Side-chain requirements of a minibinder against bacillolysin

The starting design is a 77-residue minibinder that lays two helices against a largely helical surface of bacillolysin, an actinomycete protein represented here by what may be a single domain. All structures and binding effects described below are computational predictions, not measurements.

Target sequence: MIVHEYGHAVHHAQVPGFGTTPESGAIGEAFGDYLAVAVGTHAAGKYGWPVKADAACVADWDATGYSEAPHCLRRIDGTKTYADREGEVHADGEIWSRALLDIRTSLGARTADRIIVNAQFGFAPDTSFRDAALTTIATAEKMYGSGAAKAVRDAFRAREIPGV

Starting binder sequence: VDREDALKFISQYDRIRKIHAKFIEQLRKLKKTNPNPRPVKYYVKEINEFFEMLLEILRENFRERLKERRRRRRRRG

Here is the predicted structure of the unmutated complex.
């Protein structure tokens, strides 16, 4: 989970004290998981080792010598929606990380990563899914125009995040 | 250049730079002790590229802030 932990550190450097509520904590977990999958997938493609058959699986990326389970800790390609919130940040993070994956699928890796990361500078430390989604949509529009903003909005609407 | 905007930029830049450096150090220690260091080497490269993207975004955000202040001053003058 080294890349996941890097994601937390980056997010806290962007927004000191981030993740003070269940929804903001879930967003933080989702970014760590997204980054772990994104970096692992890009590294495999660029440097010539096999992409895992289950590329959306969040596993311990350095675990070939440490973990024997062919088992996902979490997934970023799940089907959870806002109504599926449990109040547990790792489980609820799968709502947000699916939206991030959809953005990546729609806009491509480079564009999606830039939008996702830039938007995080604008999150309040106690943000809601709604407020974070609206900020991300606005960031996409500013950076790349209304087509990108629509793709981002559609991703969050598919998660049934209210007010988007 | 507004001093407050410059200090905010420097502070964010410094925090991110320090976090990145600490993480790269941790990866290099892991590489030395891991029986299969090849994936760690490539993760270092990818994390460095992500870091450069993050700094580029931060610099662009600062430039946009400066442009907004220049437009406001022109409208007043």
């Amino acid at each position: 989970m080294i890349v996941h932990e890097y994601g937390h550190a980056v997010h806290h450097a962007q927004v000191p004290g981030f993740g003070t509520t269940p929804e903001s904590g879930a967003i933080g977990e989702a970014f760590g998981d997204y980054l772990a999958v994104a970096v692992g997938t890009h590294a495999a493609g660029k440097y010539g080792w096999p992409v895992k058959a289950d590329a959306a699986c969040v596993a311990d990326w350095d675990a070939t010598g440490y973990s024997e389970a062919p088992h996902c800790l979490r997934r970023i390609d799940g089907t959870k929606t806002y109504a599926d919130r449990e109040g547990e940040v790792h489980a609820d993070g799968e709502i947000w990380s699916r939206a991030l994956l959809d953005i990546r699928t729609s806009l491509g890796a480079r564009t999606a990563d830039r939008i996702i990361v830039n938007a995080q500078f604008g999150f309040a430390p106690d943000t809601s899914f709604r407020d974070a989604a609206l900020t991300t949509i606005a960031t996409a529009e500013k950076m790349y125009g209304s087509g990108a903003a629509k793709a981002v909005r559609d991703a969050f609407r598919a998660r049934e995040i209210p007010g988007v | 250049v507004d001093r407050e905007d410059a200090l905010k930029f420097i502070s964010q830049y410094d925090r991110i730079r320090k976090i990145h450096a600490k993480f790269i150090e941790q990866l290099r220690k892991l590489k030395k002790t891991n029986p299969n260091p090849r994936p760690v080497k490539y993760y270092v490269k990818e994390i460095n590229e992500f870091f450069e993207m993050l700094l580029e975004i931060l610099r662009e955000n600062f430039r946009e802030r400066l442009k907004e202040r220049r437009r406001r001053r022109r409208r007043r003058g």

The binder's first helix runs from target Phe121 past Ala13, Ala9 and Tyr6 to Ile2 and Trp61. Its second helix begins at target Trp49, crosses Val39 and His42, and continues to Arg114, Asn118 and Phe121. Each design is compared with its parent, the best design up to that point, and edits always refer to binder residues.

1. Glu46Leu/Glu56Pro is likely to be severely detrimental to binding relative to the parent. In the parent, Glu46 hydrogen-bonds to target His42 and Glu56 forms a salt bridge with target Arg114. Neither replacement can do the same, and proline may disrupt the second helix. The variant cannot be placed reliably on the target, so the cause remains uncertain.

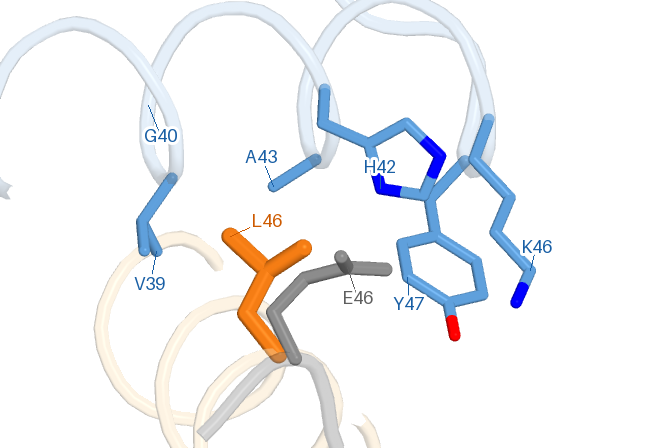
Glu46Leu, overlaid on the parent's pose near target His42, Ala43 and Tyr47, with the old side chain gray, the new one orange and target residues blue. Throughout, dashed lines are the polar contacts of just the one model drawn; the text follows the consensus of the predictions, so the two can differ.

2. In the Glu56Tyr variant, predicted recognition of the target is about equal to the parent's, and the parent is kept. Tyrosine gives up the salt bridge to target Arg114 and finds no lasting partner. That charge pair therefore seems dispensable, and its loss alone is unlikely to explain design 1.

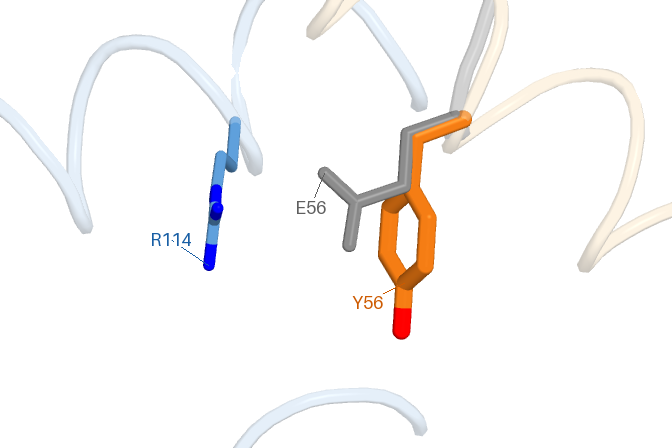
Glu56Tyr beside target Arg114.

3. The next edit, His20Tyr, is predicted to hurt binding. Histidine hydrogen-bonds to target Tyr6, whereas tyrosine only grazes it, and binder Leu30 loses contact with target Ile2. The larger ring may fit poorly here.

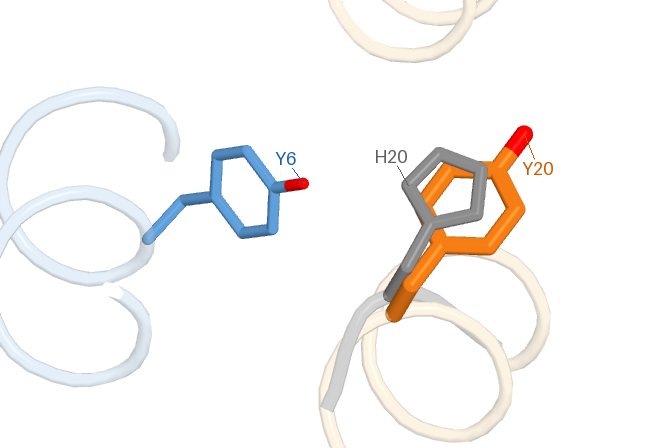
His20Tyr beside target Tyr6.

4. Introduced into the parent, Tyr43Phe/Leu58Glu impairs modelled binding. Tyr43 lies among target Val3, Val39, Gly40, Trp49 and Trp61; without the hydroxyl, the ring retains only Val39 and Trp61. Glu58 still rests on target Phe121 but brings a charge against its nonpolar ring. Either change could be responsible.

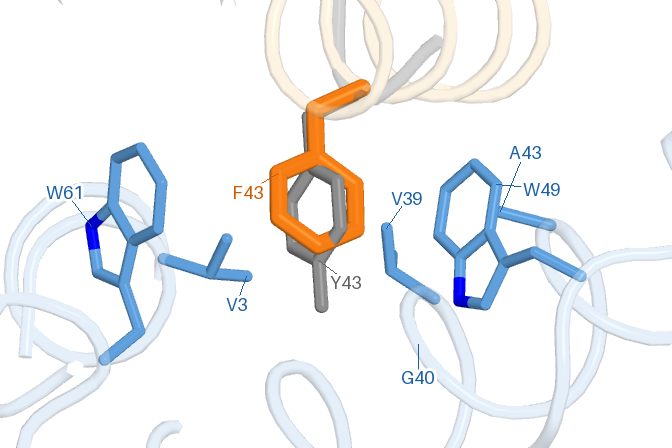
Tyr43Phe among target Val3, Val39, Gly40, Trp49 and Trp61.

5. For Arg15Ile/Ile57Asn, the computed verdict is a loss. Isoleucine cannot reproduce the hydrogen bond from Arg15 to the backbone of target Ala13, although binder Gln12 takes it over. Ile57 packs against target Arg114, Asn118 and Phe121, while the polar Asn57 keeps only Asn118. Reduced nonpolar packing is a plausible cause, but the edits are not separated.

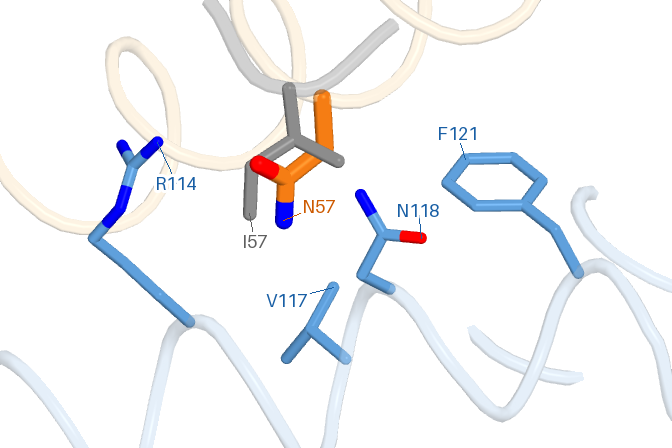
Ile57Asn near target Arg114, Val117, Asn118 and Phe121.

6. Leu58Phe is expected to make the binder less potent than the parent. The ring keeps leucine's contact with target Phe121 and adds Gln14. However, binder Ile16 shifts from target Phe121 to Ala13, and binder Arg15 loses its backbone hydrogen bond. Added bulk may be displacing the first helix.

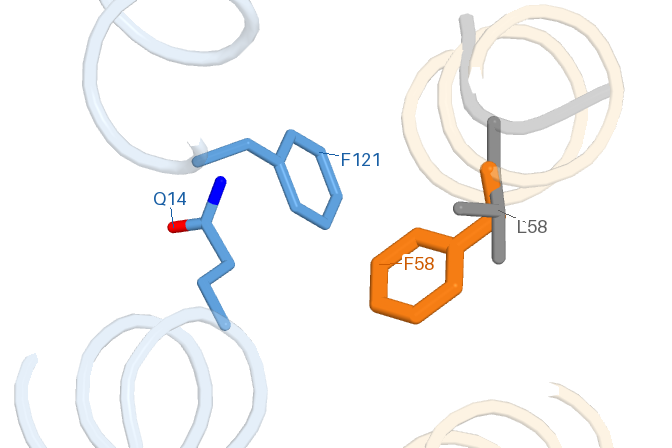
Leu58Phe beside target Gln14 and Phe121.

7. Ile16Phe/Phe23Tyr is likely to be beneficial for binding, and this design becomes the parent. Where Ile16 meets only target Phe121, phenylalanine also reaches Val10, Ala13 and Gln14. The ring at position 23 moves from target Ile2 and Tyr6 to Glu5, Tyr6 and Ala9, a more polar setting that may suit a hydroxyl. Broader packing seems to outweigh the loss of binder His20's hydrogen bond, though neither edit can be credited alone.

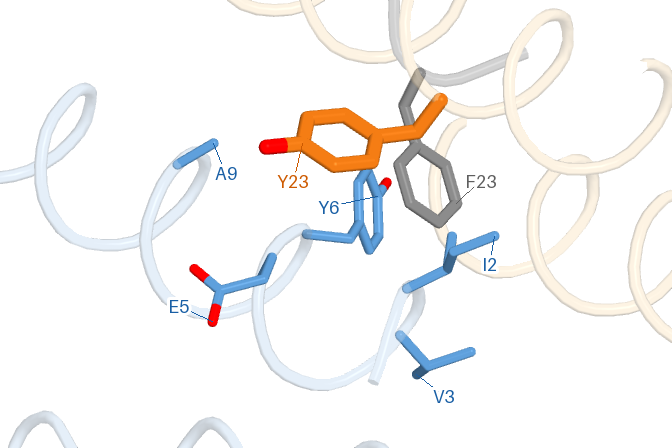
Phe23Tyr near target Ile2, Glu5, Tyr6 and Ala9.

8. In the Tyr43Met/Leu54Ala variant, predicted recognition is poorer than in the parent. Methionine merely brushes target Val3 and Val39, leaving behind the tyrosine's contacts with Gly40, Trp49 and Trp61. Alanine gives up leucine's packing on target Val10. Both edits probably leave hydrophobic surface uncovered, and hydrogen bonds gained elsewhere do not compensate.

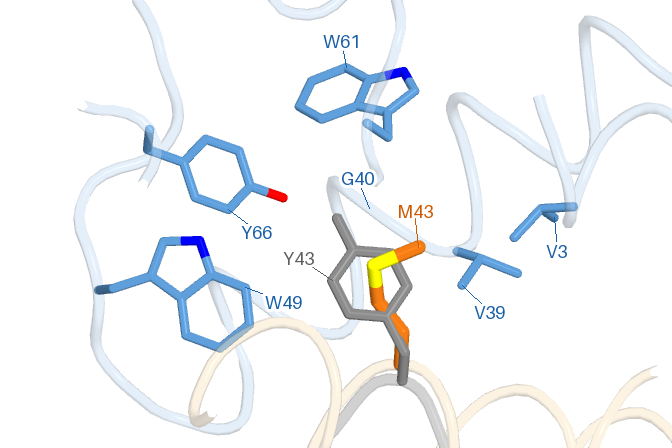
Tyr43Met among target Val3, Val39, Gly40, Trp49 and Trp61.

9. The pair Leu30Ile/Ile47Leu leaves predicted binding essentially unchanged and is not retained. Position 30 keeps target Ile2 but loses Trp61, while position 47 packs against target Tyr6 as before. Both exchanges preserve size and hydrophobicity, which may explain the tolerance.

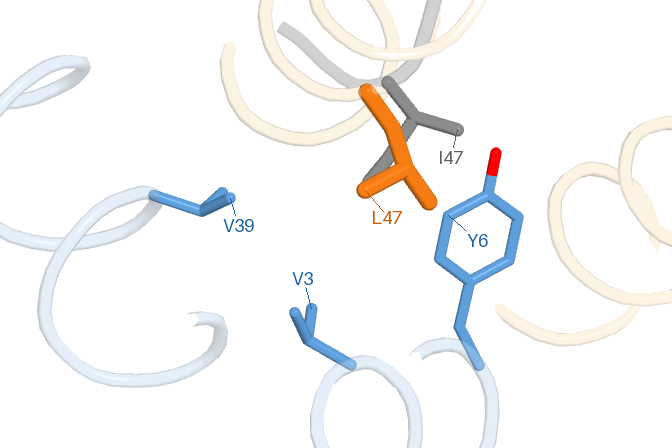
Ile47Leu near target Val3, Tyr6 and Val39.

10. Placed in the parent, Leu27Tyr/Glu46Gln sharply impairs modelled binding. Tyr27 meets target Ile2 as leucine does, but binder Leu30 loses target Trp61. Gln46 stays against target Val39 and His42, without glutamate's hydrogen bond to His42 or its contact with Ala43. These modest changes do not account for so large a loss, and neither edit is isolated.

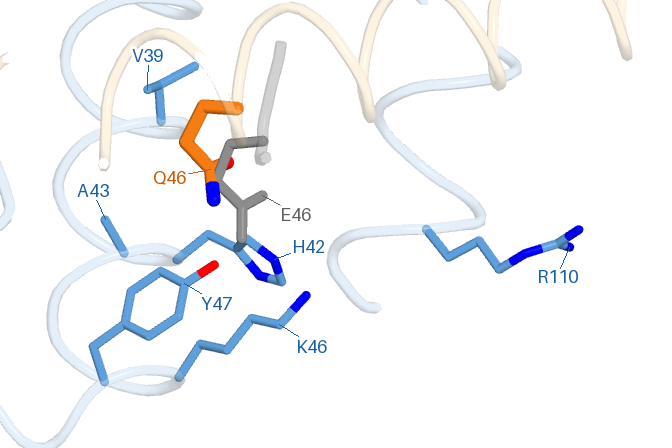
Glu46Gln near target Val39, His42, Ala43 and Lys46.

11. For Pro39Phe, the computed verdict is neutral, and the parent stands. Both residues lie against target Trp49 at the start of the binder's second helix. The aromatic ring finds no additional partner, consistent with the unchanged outcome.

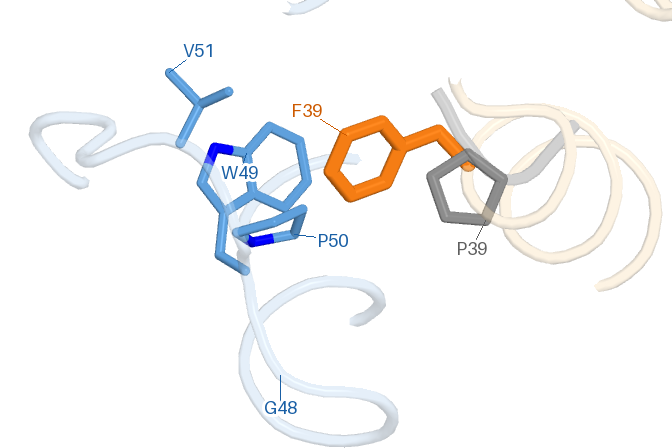
Pro39Phe beside target Trp49 and Pro50.

12. Ile19Trp/Tyr23Lys is expected to make the binder far less potent. Ile19 packs against target Tyr6 and Ala9, but tryptophan keeps only Ala9. Lys23 retains target Tyr6, loses Ala9 and does not engage Glu5 despite its opposite charge. Together the edits appear to spoil the close fit along this target helix.

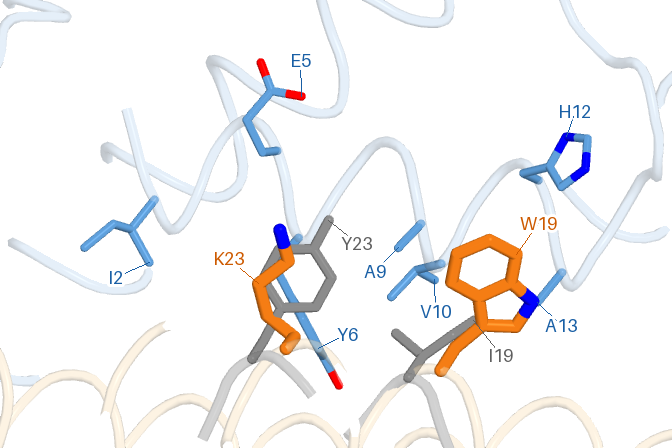
Ile19Trp and Tyr23Lys near target Glu5, Tyr6 and Ala9.

13. Leu54Gln/Asn61Thr is likely to be strongly detrimental to binding. In the parent, Leu54 packs against target Val10 and Asn61 hydrogen-bonds to target Asn118. No dependable arrangement of the complex emerges for the variant. A polar amide at a hydrophobic site is a plausible cause, in keeping with design 8, but the shorter threonine may contribute.

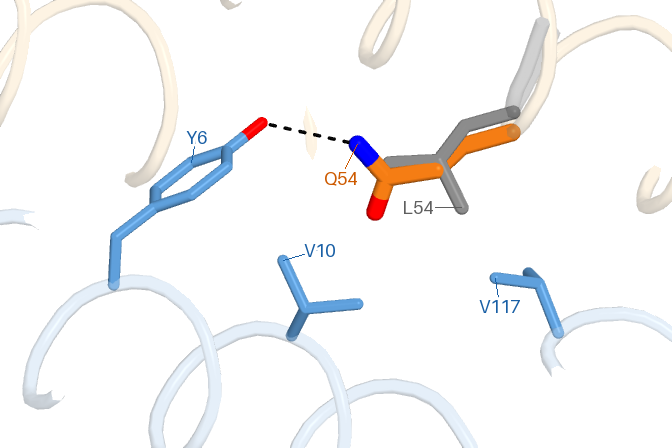
Leu54Gln near target Tyr6, Val10 and Val117.

14. In the Asn34Met/Phe51Ile variant, predicted recognition roughly matches that of the parent, which is kept. In the binder's loop, methionine exchanges faint contacts with target Asp62 and Tyr66 for packing on Trp61. Position 51 only skims target Tyr6 with either side chain. Both positions seem peripheral to the interface.

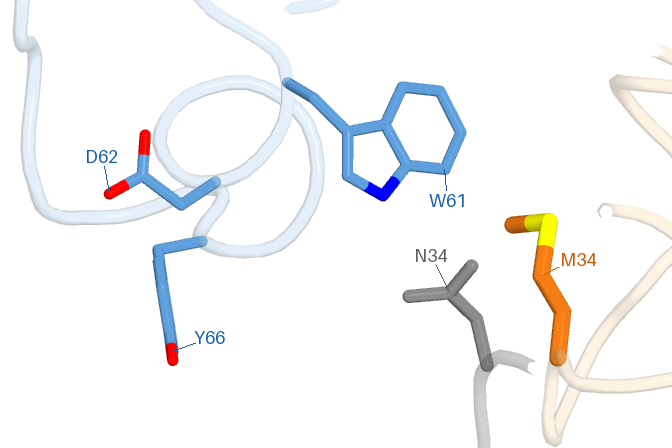
Asn34Met near target Trp61, Asp62 and Tyr66.

15. The edit Glu49Thr makes no appreciable difference to predicted binding and is not carried forward. The short, uncharged threonine loses the salt bridge to target Lys46 and makes no persistent contact. As in design 2, the charge pair appears to contribute little, perhaps because water competes for it.

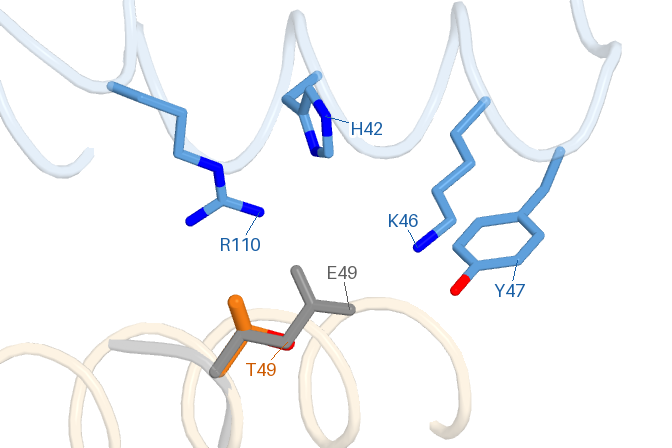
Glu49Thr near target His42, Lys46 and Tyr47.

16. Introduced into the parent, Leu58Gln boosts modelled binding, giving a new parent. Glutamine largely withdraws from target Phe121, while binder Gln12 gains packing on that ring and hydrogen bonds to the backbone of target Ala13 and Gln14. Binder Arg15 loses its own bond to Ala13. The benefit may thus be indirect, with a flexible, neutral residue letting the first helix settle. Bulky Phe58 and charged Glu58, tried on an earlier parent, bring no comparable Gln12 contacts.

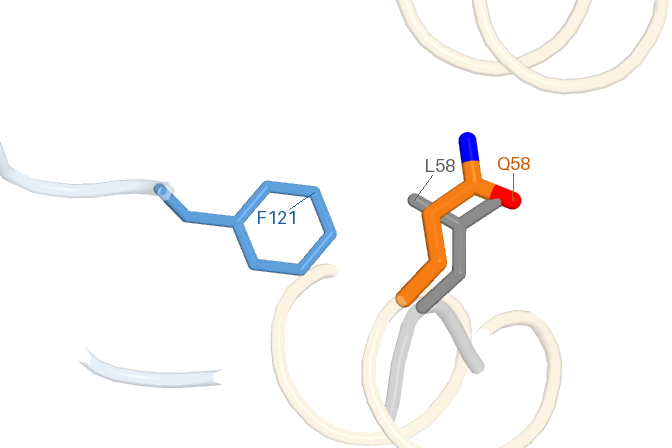
Leu58Gln beside target Phe121.

17. For Pro39Phe/Glu46Ala, the computed verdict is a gain, and both edits are carried forward. Proline is only in slight contact with target Trp49 in this parent, whereas phenylalanine packs against Trp49 and Trp61. Alanine surrenders the hydrogen bond to target His42 and only grazes Val39, His42 and Ala43. Meanwhile, binder Asn36 reaches target Trp49, Ile47 reaches target Val3, and His20 regains its bond to target Tyr6. A small, helix-favoring residue at 46 may let the binder seat more closely, as the larger leucine and glutamine might not. Pro39Phe alone is neutral in design 11, which points to alanine or the combination, although the parents differ.

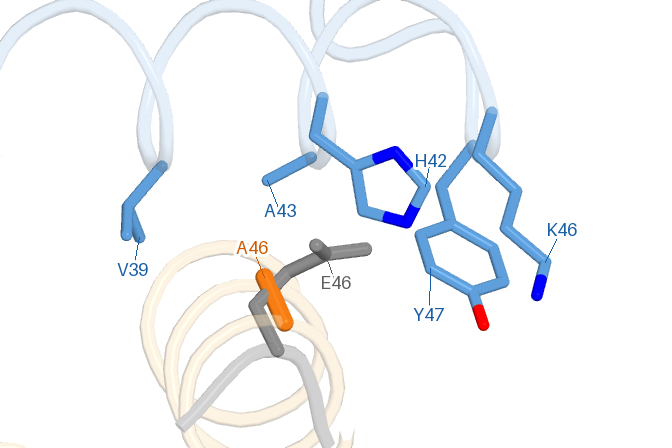
Glu46Ala near target Val39, His42 and Ala43.

The best design overall is design 17, which carries Ile16Phe/Phe23Tyr/Pro39Phe/Glu46Ala/Leu58Gln. It is predicted to bind far better than the starting design, and its interface is modelled with confidence.

Final binder sequence: VDREDALKFISQYDRFRKIHAKYIEQLRKLKKTNPNPRFVKYYVKAINEFFEMLLEIQRENFRERLKERRRRRRRRG

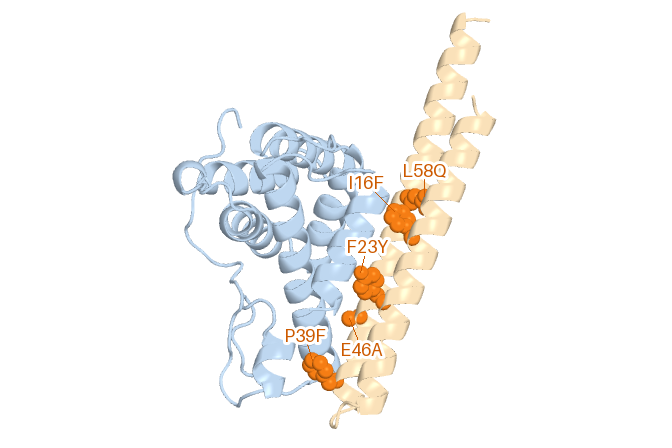
The whole final complex, with the target pale blue, the binder pale orange and side chains that differ from the start shown as orange spheres.

The predictions favor well-fitted hydrophobic and aromatic packing, though much of the evidence comes from paired edits. On the binder's first helix, they favor phenylalanine at 16 against target Ala13, Gln14 and Phe121, and isoleucine at 19 with tyrosine at 23 over target Tyr6 and Ala9. Histidine at 20 provides a hydrogen bond to target Tyr6, and aliphatic residues at 27 and 30 cover target Ile2 and Trp61.

On the second helix, they favor tyrosine at 43 among target Val3, Val39 and Trp61, and alanine at 46 together with phenylalanine at 39. Nonpolar residues at 47, 50, 53, 54 and 57 cover the surface running from target Tyr6 and Val10 to Val117 and Phe121, although 50 and 53 are untested. Neutral glutamine is preferred at 58, and the salt bridges from 49 and 56 appear individually optional.

The predictions argue against larger rings at 20 and 58 and, less directly, at 19 and 27. They also discourage lysine at 23, smaller side chains at 43 or 54, polar ones at 54 or 57, and proline within the second helix.